# Mutating a nanobody against a LytTR family regulator

The target was a LytTR family transcriptional regulator from a Bacteroidota bacterium, possibly just one domain of the protein.

Target sequence: MEQMPLKWIALPQNGGYVLSDVKDILYCESDGNYSTVYMQDGSRHLACRKLKEMEARLPKECFVRIHHGYLVNLFHVKKYHRGDGGQVELSNGLRLDVSRRKKQAFLERLIVV

Starting nanobody (VHH): EVQLQESGGGLVQAGGSLRLSCAASGRTDSIFVMGWFRQAPGKEREFVAEIKRRSGRTYYADSVKGRFTISRDNAKNTVYLQMNSLKPEDTAVYYCAAITVASGRFAYWGQGTQVTVSS

This is the structural model for those sequences.
């Protein structure tokens, strides 16, 4: 059985960290000088890093910036709805705007047939 | 360790306005999201609005966008829900709720305040 590298995120909490698999992150949202990390299980965590720093630290093969305010996990993107920049729909049904500026880079991550 | 108390509910005619308040006490420094939910008789509790404590960024349910405004006063550890253009379907018990760094979820709830909108 092929062994894959572990991809863990340490989320700050009182006196330590909650450790989570990065595959369980739905998306990150800008929150001023902080980022909110939205988890698949419905929990939210406040990270003491700007969204740009989160983008730099998370696996680039999985995460893409779709908006100045959103960094999404491609494994959880289920639909793309057309529009000016359009919207992604995540596995939990949430729709997030794709900015006009980020649209092309997002679409390039997809194999369009 | 966080306690929430709502106020400002009451009876109002359709088209009218009402402002709800929610005061937080206890270990309020750990709160990073406060919000409002509502529950009409026989229905499930539904999200209304939330505000992030630090950034002030707000989110609204589609059913209230453009009519309701959530705001905060961090010095008083209080959030407000300004409800304009009220409709009979807005009739519900309104609950204040909070997410702390430790909880990661809306884990703290007030006892609720009744809002009744008559035609």
């Amino acid at each position: 059985m092929e062994q894959m590298p572990l991809k863990w995120i340490a989320l700050p909490q009182n006196g330590g960290y909650v450790l989570s698999d990065v595959k369980d992150i739905l998306y990150c949202e800008s929150d001023g000088n902080y980022s909110t990390v939205y988890m698949q299980d419905g929990s939210r965590h406040l990270a003491c890093r700007k969204l740009k720093e989160m983008e730099a630290r998370l696996p680039k093969e999985c995460f893409v910036r779709i908006h100045h305010g959103y960094l999404v996990n491609l494994f959880h993107v289920k639909k793309y709805h057309r529009g000016d920049g359009g919207q992604v729909e995540l596995s939990n049904g949430l729709r997030l705007d794709v900015s006009r500026r980020k649209k092309q880079a997002f679409l390039e991550r997809l194999i369009v047939v | 360790e966080v306690q929430l108390q709502e106020s400002g509910g009451g009876l109002v005619q359709a088209g009218g306005s009402l402002r709800l308040s929610c005061a937080a006490s206890g270990r309020t420094d750990s709160i990073f999201v406060m919000g409002w939910f509502r529950q009409a008789p026989g229905k499930e509790r539904e999200f209304v609005a939330e505000i992030k404590r630090r950034s002030g960024r707000t989110y609204y349910a589609d059913s209230v966008k453009g009519r309701f405004t959530i705001s905060r006063d961090n010095a008083k550890n209080t959030v407000y829900l300004q409800m304009n253009s009220l409709k009979p379907e807005d009739t519900a018990v309104y609950y204040c709720a909070a997410i702390t760094v430790a909880s990661g979820r809306f884990a703290y709830w007030g006892q609720g305040t009744q809002v009744t909108v008559s035609s």

The site lay mostly on the target's strands. It included acidic residues (Glu29, Asp31, Asp41), a basic one (Arg44), hydrophobic surface from Tyr34 and Leu46, and the polar Gln13. Numbering is sequential along each chain and follows no antibody scheme.

All structures and binding outcomes here were computed, not measured. Each candidate was built from and compared with the reference, meaning the best design up to that point.

## 1. K52S+R54Y

In the binder's CDR2, Lys52 formed a salt bridge with the target's Glu29, packed against Asp31 and hydrogen-bonded to Thr36. The binder's Arg54 rested on the target's Tyr34. Bottom line on K52S+R54Y: improved predicted binding.

Ser52 hydrogen-bonded to the target's Asp31, while Tyr54 covered both Tyr34 and Leu46. The binder's Arg57 also gained a hydrogen bond to the target's Ser30 backbone. An aromatic ring plausibly suited the hydrophobic patch, though neither mutation could be credited alone. Both were carried forward in the new reference.

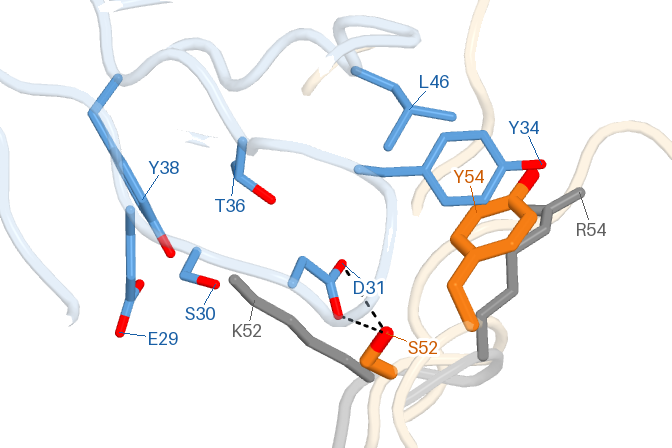
K52S+R54Y near the target's Glu29, Asp31, Tyr34 and Leu46, with old side chains gray, new ones orange and target residues blue. Only one of the repeated predictions is pictured each time, with dashes for its possible hydrogen bonds; the text counts only contacts that most of the models share.

## 2. F106M

Phe106, in the binder's CDR3, only grazed the target's Arg44. The binder with F106M was a far weaker predicted hit than the reference.

No reliable binding pose emerged. So slight a contact hardly explained the drop, and the ring may instead have supported the shape of CDR3. Phe106 stayed.

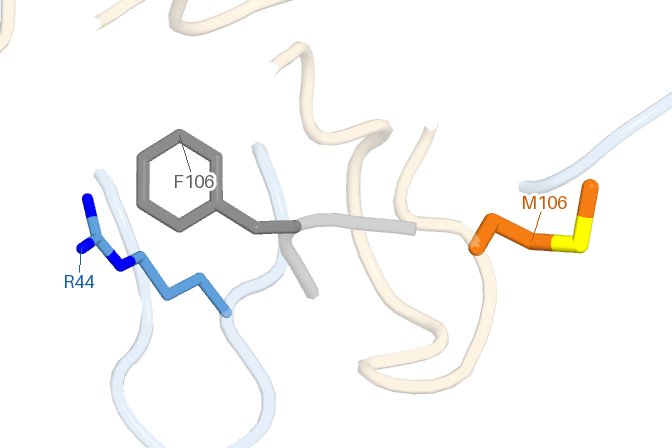
F106M overlaid on the earlier design's pose, beside the target's Arg44.

## 3. Y54F

This mutation removed the hydroxyl from the binder's Tyr54, which lay against the target's Tyr34 and Leu46. Predicted binding strength for Y54F seemed about level with the reference.

Phe54 covered the same residues, suggesting that the ring did the work. A backbone hydrogen bond from the binder's Ala102 to the target's Gln13 disappeared without evident cost. The reference kept Tyr54.

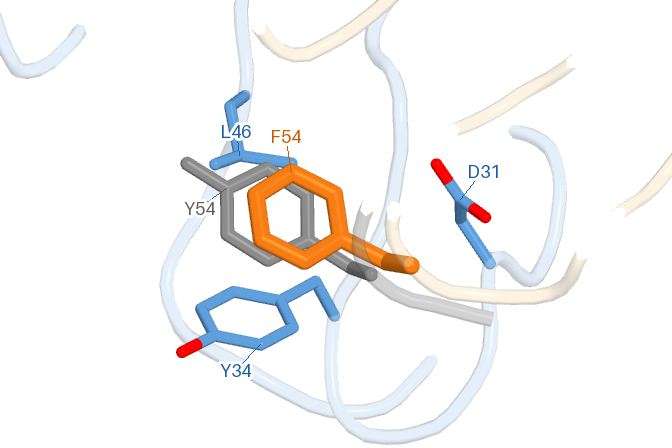
Y54F with the target's Asp31, Tyr34 and Leu46.

## 4. F32H+S55R

The binder's Phe32, in CDR1, packed against the target's Arg44 and Leu46. Its Ser55, in CDR2, nestled against the target's Asp31, hydrogen-bonding through both backbone and side chain. When evaluated, F32H+S55R was predicted to bind far more weakly than the reference.

The complex could not be modelled with confidence. Histidine may have been too polar for the packing site, or arginine too large for serine's place despite its favorable charge. Neither was kept.

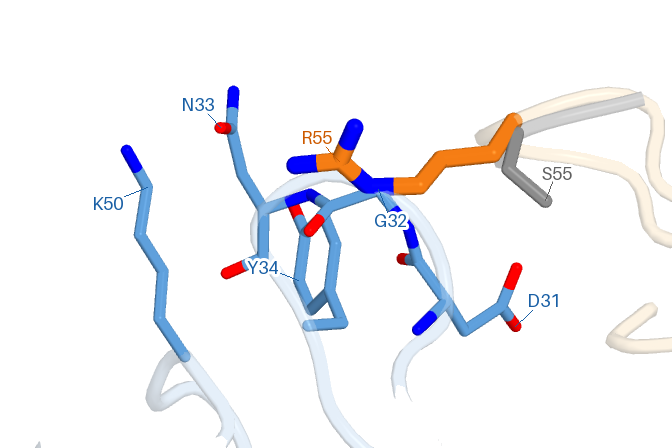
S55R overlaid on the earlier design's pose, near the target's Asp31, Gly32 and Tyr34.

## 5. G104Y

Gly104 in the binder's CDR3 made a backbone-to-backbone hydrogen bond with the target's Arg44. With G104Y, predicted affinity for the target worsened.

Tyr104 kept that bond, packed on the target's His45 and hydrogen-bonded to Gln13. The binder's Ala102 lost its bond to Gln13, but that loss had seemed harmless in candidate 3. The contacts therefore did not explain the result, and perhaps a side chain strained the loop here. Gly104 remained.

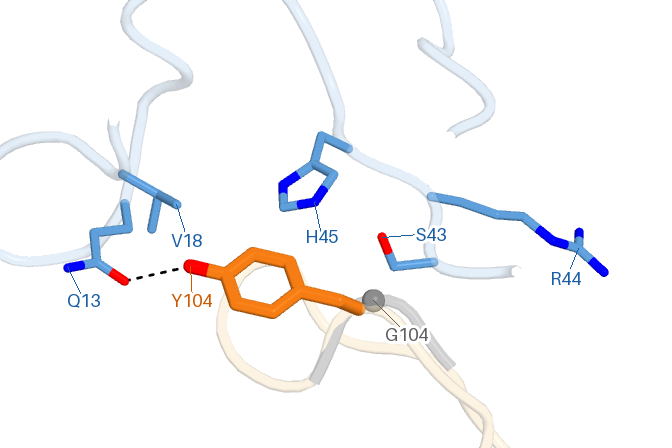
G104Y among the target's Gln13, Ser43, Arg44 and His45.

## 6. Y59F

The binder's Tyr59, at the end of CDR2, hydrogen-bonded to the target's Glu29 and packed against it. The verdict on Y59F was poorer predicted binding.

Phe59 made no consistent contact with the target. Unlike at position 54, the hydroxyl seemed to matter, probably because a carboxylate needs a hydrogen-bond donor and a bare ring offers none. The mutation was dropped.

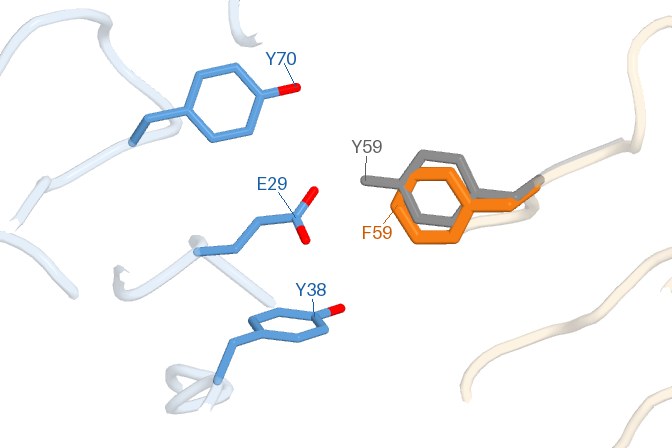
Y59F with the target's Glu29, Tyr38 and Tyr70.

## 7. F32E+Y59H

This candidate replaced the binder's Phe32, which lay on the target's Arg44 and Leu46, and its Tyr59, the partner of the target's Glu29. The F32E+Y59H binder came out as a much weaker predicted hit than the reference.

It had no dependable pose. Glutamate could in principle pair with Arg44, but would also put a charge against the hydrophobic Leu46. This candidate alone could not separate the two mutations, and it was set aside.

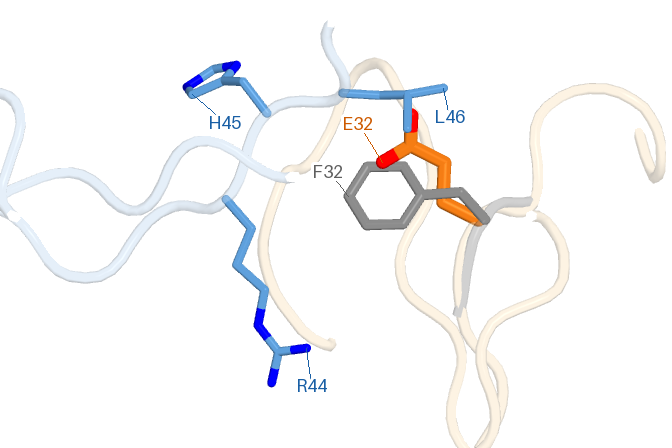
F32E overlaid on the earlier design's pose, next to the target's Arg44, His45 and Leu46.

## 8. S52P

Ser52 in the binder's CDR2 hydrogen-bonded to the target's Asp31. Computed binding strength for S52P appeared far lower than for the reference.

The prediction did not settle on a pose. Proline has neither a hydroxyl nor a backbone NH, and its ring restricts the backbone, so it may have both removed the bond and distorted CDR2. Ser52 was retained.

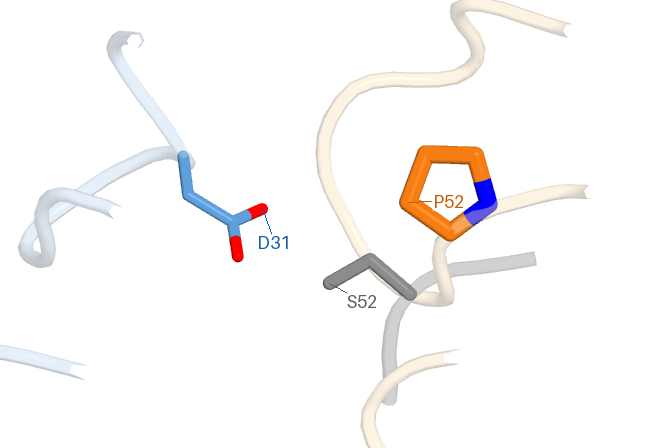
S52P beside the target's Asp31.

## 9. Y54R+R105E

The binder's Tyr54 covered the target's Tyr34 and Leu46. Its Arg105, in CDR3, formed a salt bridge with the target's Asp41, hydrogen-bonded to that residue's backbone and packed on Ser43. On evaluation, Y54R+R105E was expected to bind much more weakly than the reference.

No credible pose was found. Glu105 would face a like charge at Asp41, a plausible source of repulsion, but the ring at position 54 was lost too. Neither mutation went forward.

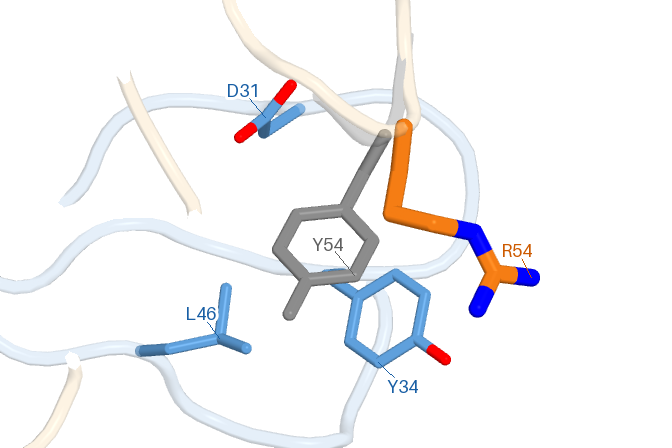
Y54R overlaid on the earlier design's pose, with the target's Asp31, Tyr34 and Leu46.

## 10. S55N

Here the binder's Ser55, packed and hydrogen-bonded against the target's Asp31, was changed on its own. With S55N, modelled affinity for the target fell sharply.

The binder could not be placed confidently. Asparagine can donate hydrogen bonds too, so its greater size or different geometry was the likelier problem. That reading also fitted the arginine in candidate 4. Ser55 stayed.

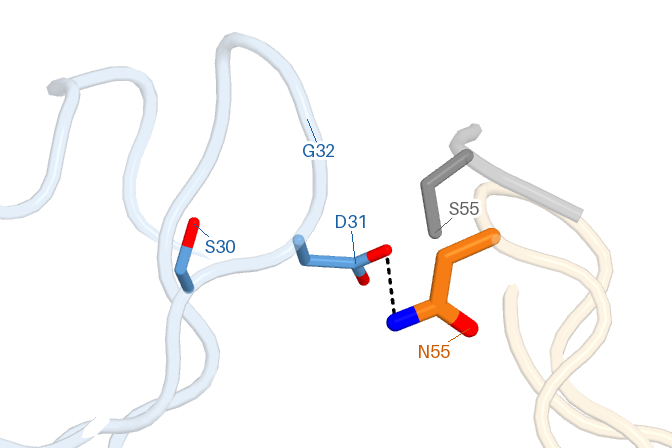
S55N near the target's Ser30, Asp31 and Gly32.

## 11. R57N+R105L

The binder's Arg57, in CDR2, lay against the target's Glu29, formed a salt bridge with it and hydrogen-bonded to the Ser30 backbone. Its Arg105 paired with the target's Asp41. Bottom line on R57N+R105L: far poorer predicted binding.

The pose was unresolved. Neither replacement could form a salt bridge, which probably left acidic residues on both sides of the site without a countercharge. The share of each mutation was unknown, and both arginines were kept.

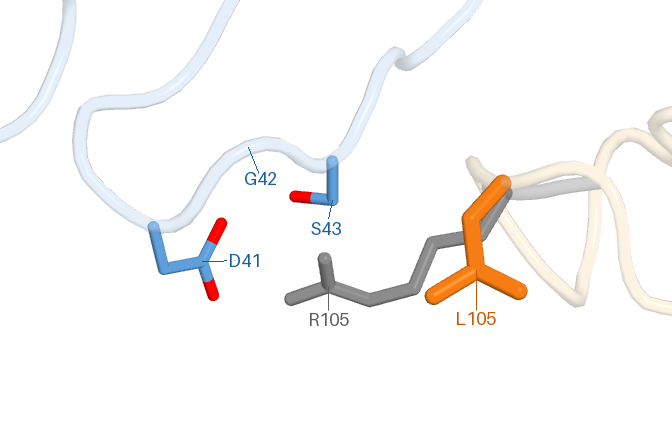
R105L overlaid on the earlier design's pose, by the target's Asp41, Gly42 and Ser43.

## 12. I99F+R105M

In the binder's CDR3, Ile99 packed on the target's Arg44, while Arg105 engaged Asp41 and Ser43. The binder carrying I99F+R105M was a far weaker predicted hit than the reference.

No trustworthy complex resulted. Methionine has much of arginine's length but lacks its charge and hydrogen-bond donors, and phenylalanine may have crowded the target's Arg44. Either could have been responsible, and both were discarded.

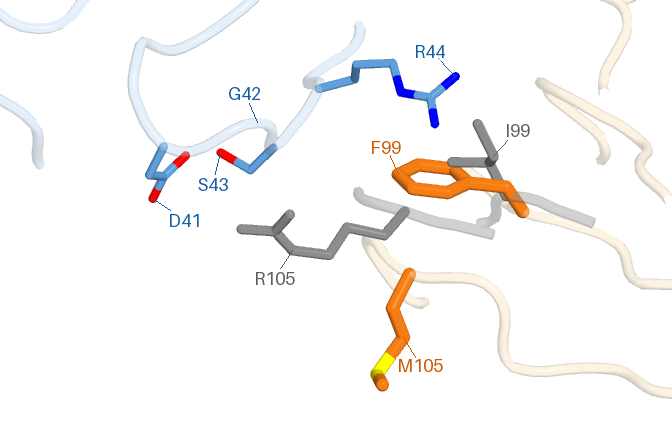
I99F+R105M with the target's Asp41, Gly42, Ser43 and Arg44.

## 13. Y54S+G104S

The binder's Tyr54 sat on the target's Tyr34 and Leu46, and its Gly104 bonded to the target's Arg44 backbone. Predicted binding strength for Y54S+G104S looked far lower than for the reference.

Ser54 hydrogen-bonded to the target's Asp31 backbone but gave up the hydrophobic packing. Ser104 preserved the bond to Arg44. The uncovered patch was the most visible loss, although replacing the glycine may also have contributed. The reference was unchanged.

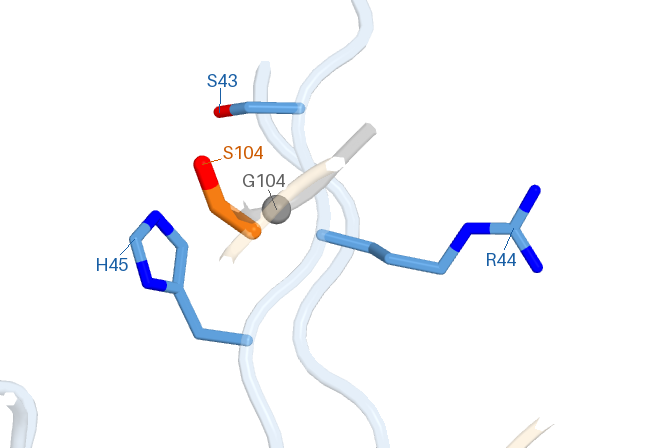
G104S alongside the target's Ser43, Arg44 and His45.

## 14. F32I+G104E

Both mutations bordered the target's Arg44, where the binder's Phe32 packed (also touching Leu46) and its Gly104 bonded to the backbone. Once evaluated, F32I+G104E was predicted to bind far more weakly than the reference.

The binding pose was uncertain. Isoleucine is hydrophobic but lacks a flat ring, and glutamate added bulk and charge where there had been no side chain. Their effects could not be separated, and neither was adopted.

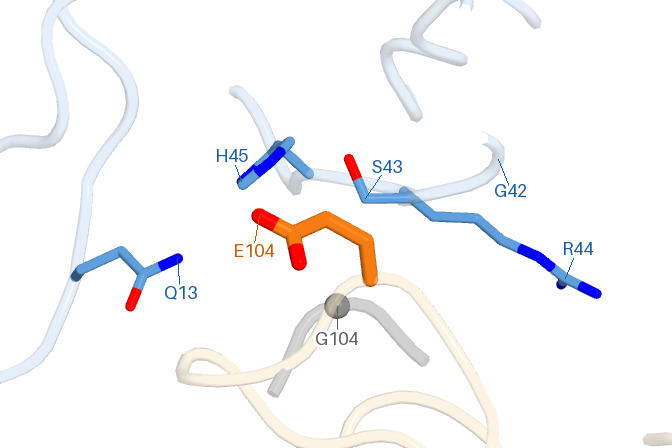
G104E overlaid on the earlier design's pose, near the target's Gln13, Ser43, Arg44 and His45.

## 15. Y54R+V101S

The binder's Tyr54 packed on the target's Tyr34 and Leu46, whereas Val101 in its CDR3 only brushed the target's Pro12 and Gln13. For Y54R+V101S, computed affinity for the target dropped steeply.

No convincing pose appeared. Losing the ring may have hurt, but the starting design had held a pose with Arg54, alongside Lys52. Val101 might also have helped shape CDR3, so the cause stayed open. Both mutations were dropped.

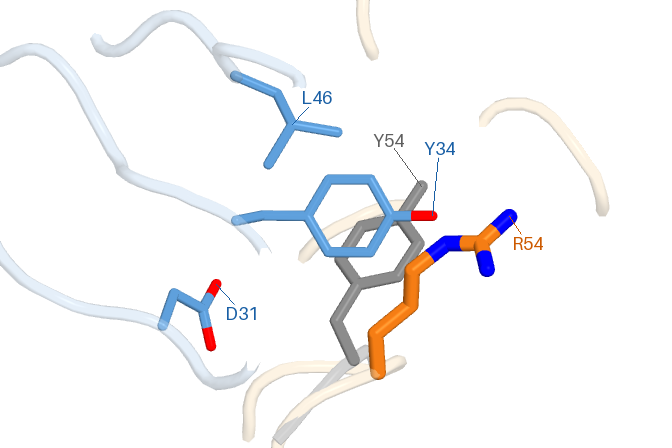
Y54R overlaid on the earlier design's pose, beside the target's Asp31, Tyr34 and Leu46.

## 16. G104N

This candidate changed only the binder's Gly104, the backbone partner of the target's Arg44. The verdict on G104N was poorer predicted binding.

Asn104 kept the backbone bond, added hydrogen bonds to the target's Gln13, His45 and Arg44 backbone, and packed on Arg44 and His45. As with tyrosine, extra contacts did not bring a better prediction. The loop may have needed glycine's conformational freedom, or burying new polar groups may have cost more than it returned. Gly104 stayed.

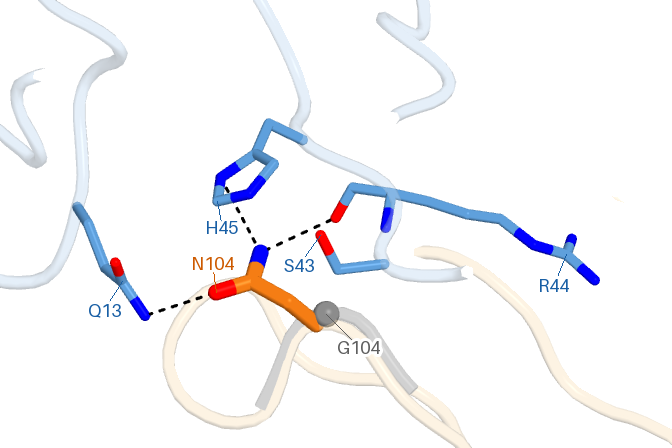
G104N among the target's Gln13, Ser43, Arg44 and His45.

## 17. Y59H

The binder's Tyr59, which packed on and hydrogen-bonded to the target's Glu29, became histidine, this time alone. The binder with Y59H was a stronger predicted hit than the reference.

His59 kept a hydrogen bond to Glu29, as phenylalanine had not. The binder's Arg57 gained a hydrogen bond to the target's Thr36, though it also came close to the like-charged Arg44. The smaller donor may have let Arg57 settle differently. This result also pointed to F32E as the likely problem in candidate 7. Y59H was carried forward in the new reference.

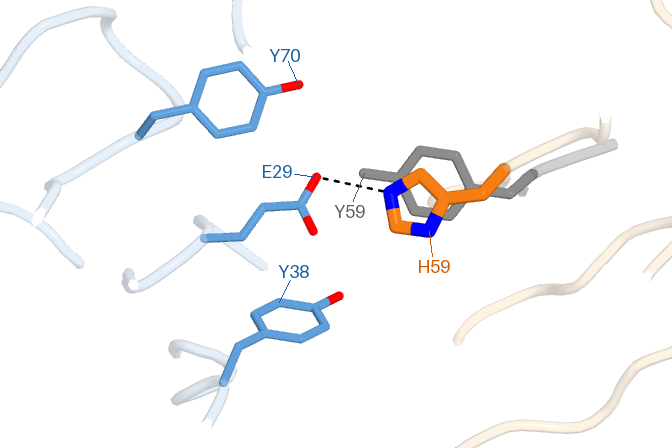
Y59H with the target's Glu29, Tyr38 and Tyr70.

## 18. E50T+R105S

The binder's Glu50, in CDR2, formed a salt bridge with the target's Arg44, and its Arg105 formed one with the target's Asp41. Predicted binding strength for E50T+R105S seemed far lower than for the reference.

No pose could be assigned with confidence. Short, neutral side chains probably could not replace either charge pair, though the separate costs were unknown. Neither mutation was kept.

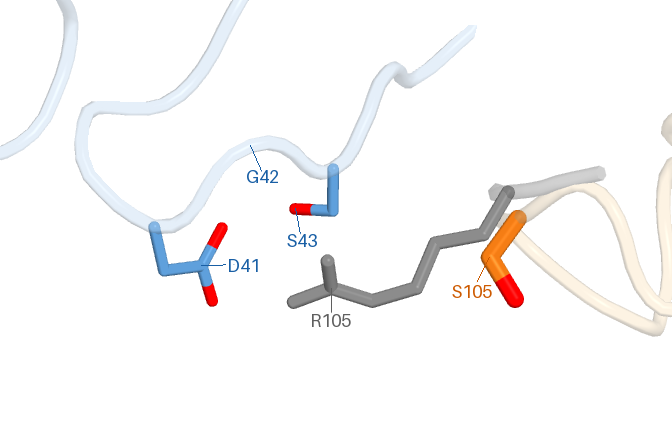
R105S overlaid on the earlier design's pose, by the target's Asp41, Gly42 and Ser43.

## The final design

The best design overall was candidate 17, carrying K52S+R54Y+Y59H. It was predicted to bind far better than the starting nanobody, with a moderately confident interface.

Final sequence: EVQLQESGGGLVQAGGSLRLSCAASGRTDSIFVMGWFRQAPGKEREFVAEISRYSGRTHYADSVKGRFTISRDNAKNTVYLQMNSLKPEDTAVYYCAAITVASGRFAYWGQGTQVTVSS

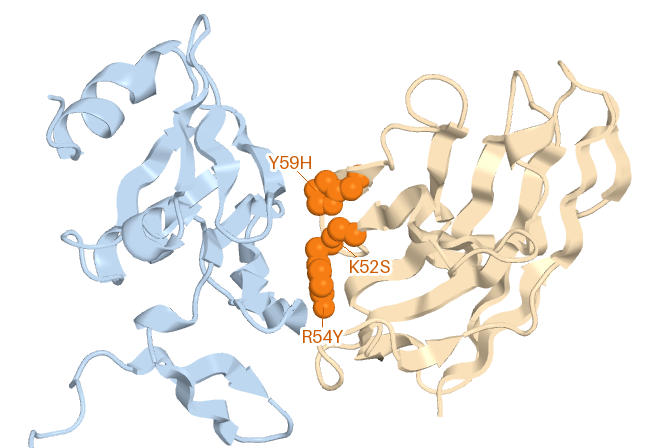
The whole final complex, with the target pale blue, the binder pale orange and side chains that differ from the start as orange spheres.

## What this target wants from a binder

Around the target's Glu29 and Asp31, the predictions favored hydrogen-bond donors of the right size. The binder's Ser52 and Ser55 served Asp31, while Arg57 and His59 served Glu29. Proline at 52, a larger residue at 55 and a ring without a donor at 59 were all disfavored.

The target's Tyr34 and Leu46 were best covered by an aromatic ring at binder position 54, with tyrosine and phenylalanine about equal. The binder's Phe32 packed on the target's Thr36, Arg44, His45 and Leu46, and its Ile99 on Arg44. Opposite charges completed the interface, with the binder's Glu50 facing Arg44 and its Arg105 facing Asp41. Every candidate that replaced Phe32, Glu50, Arg57, Ile99 or Arg105 fared far worse in the predictions, but each carried a second mutation, so the case for any one of them was less direct.

In the binder's CDR3, the predictions favored keeping Gly104 against the target's Arg44 backbone and leaving Phe106 in place. They argued against adding a side chain at 104 just to gain contacts, and against assuming that a residue with little target contact was free to change.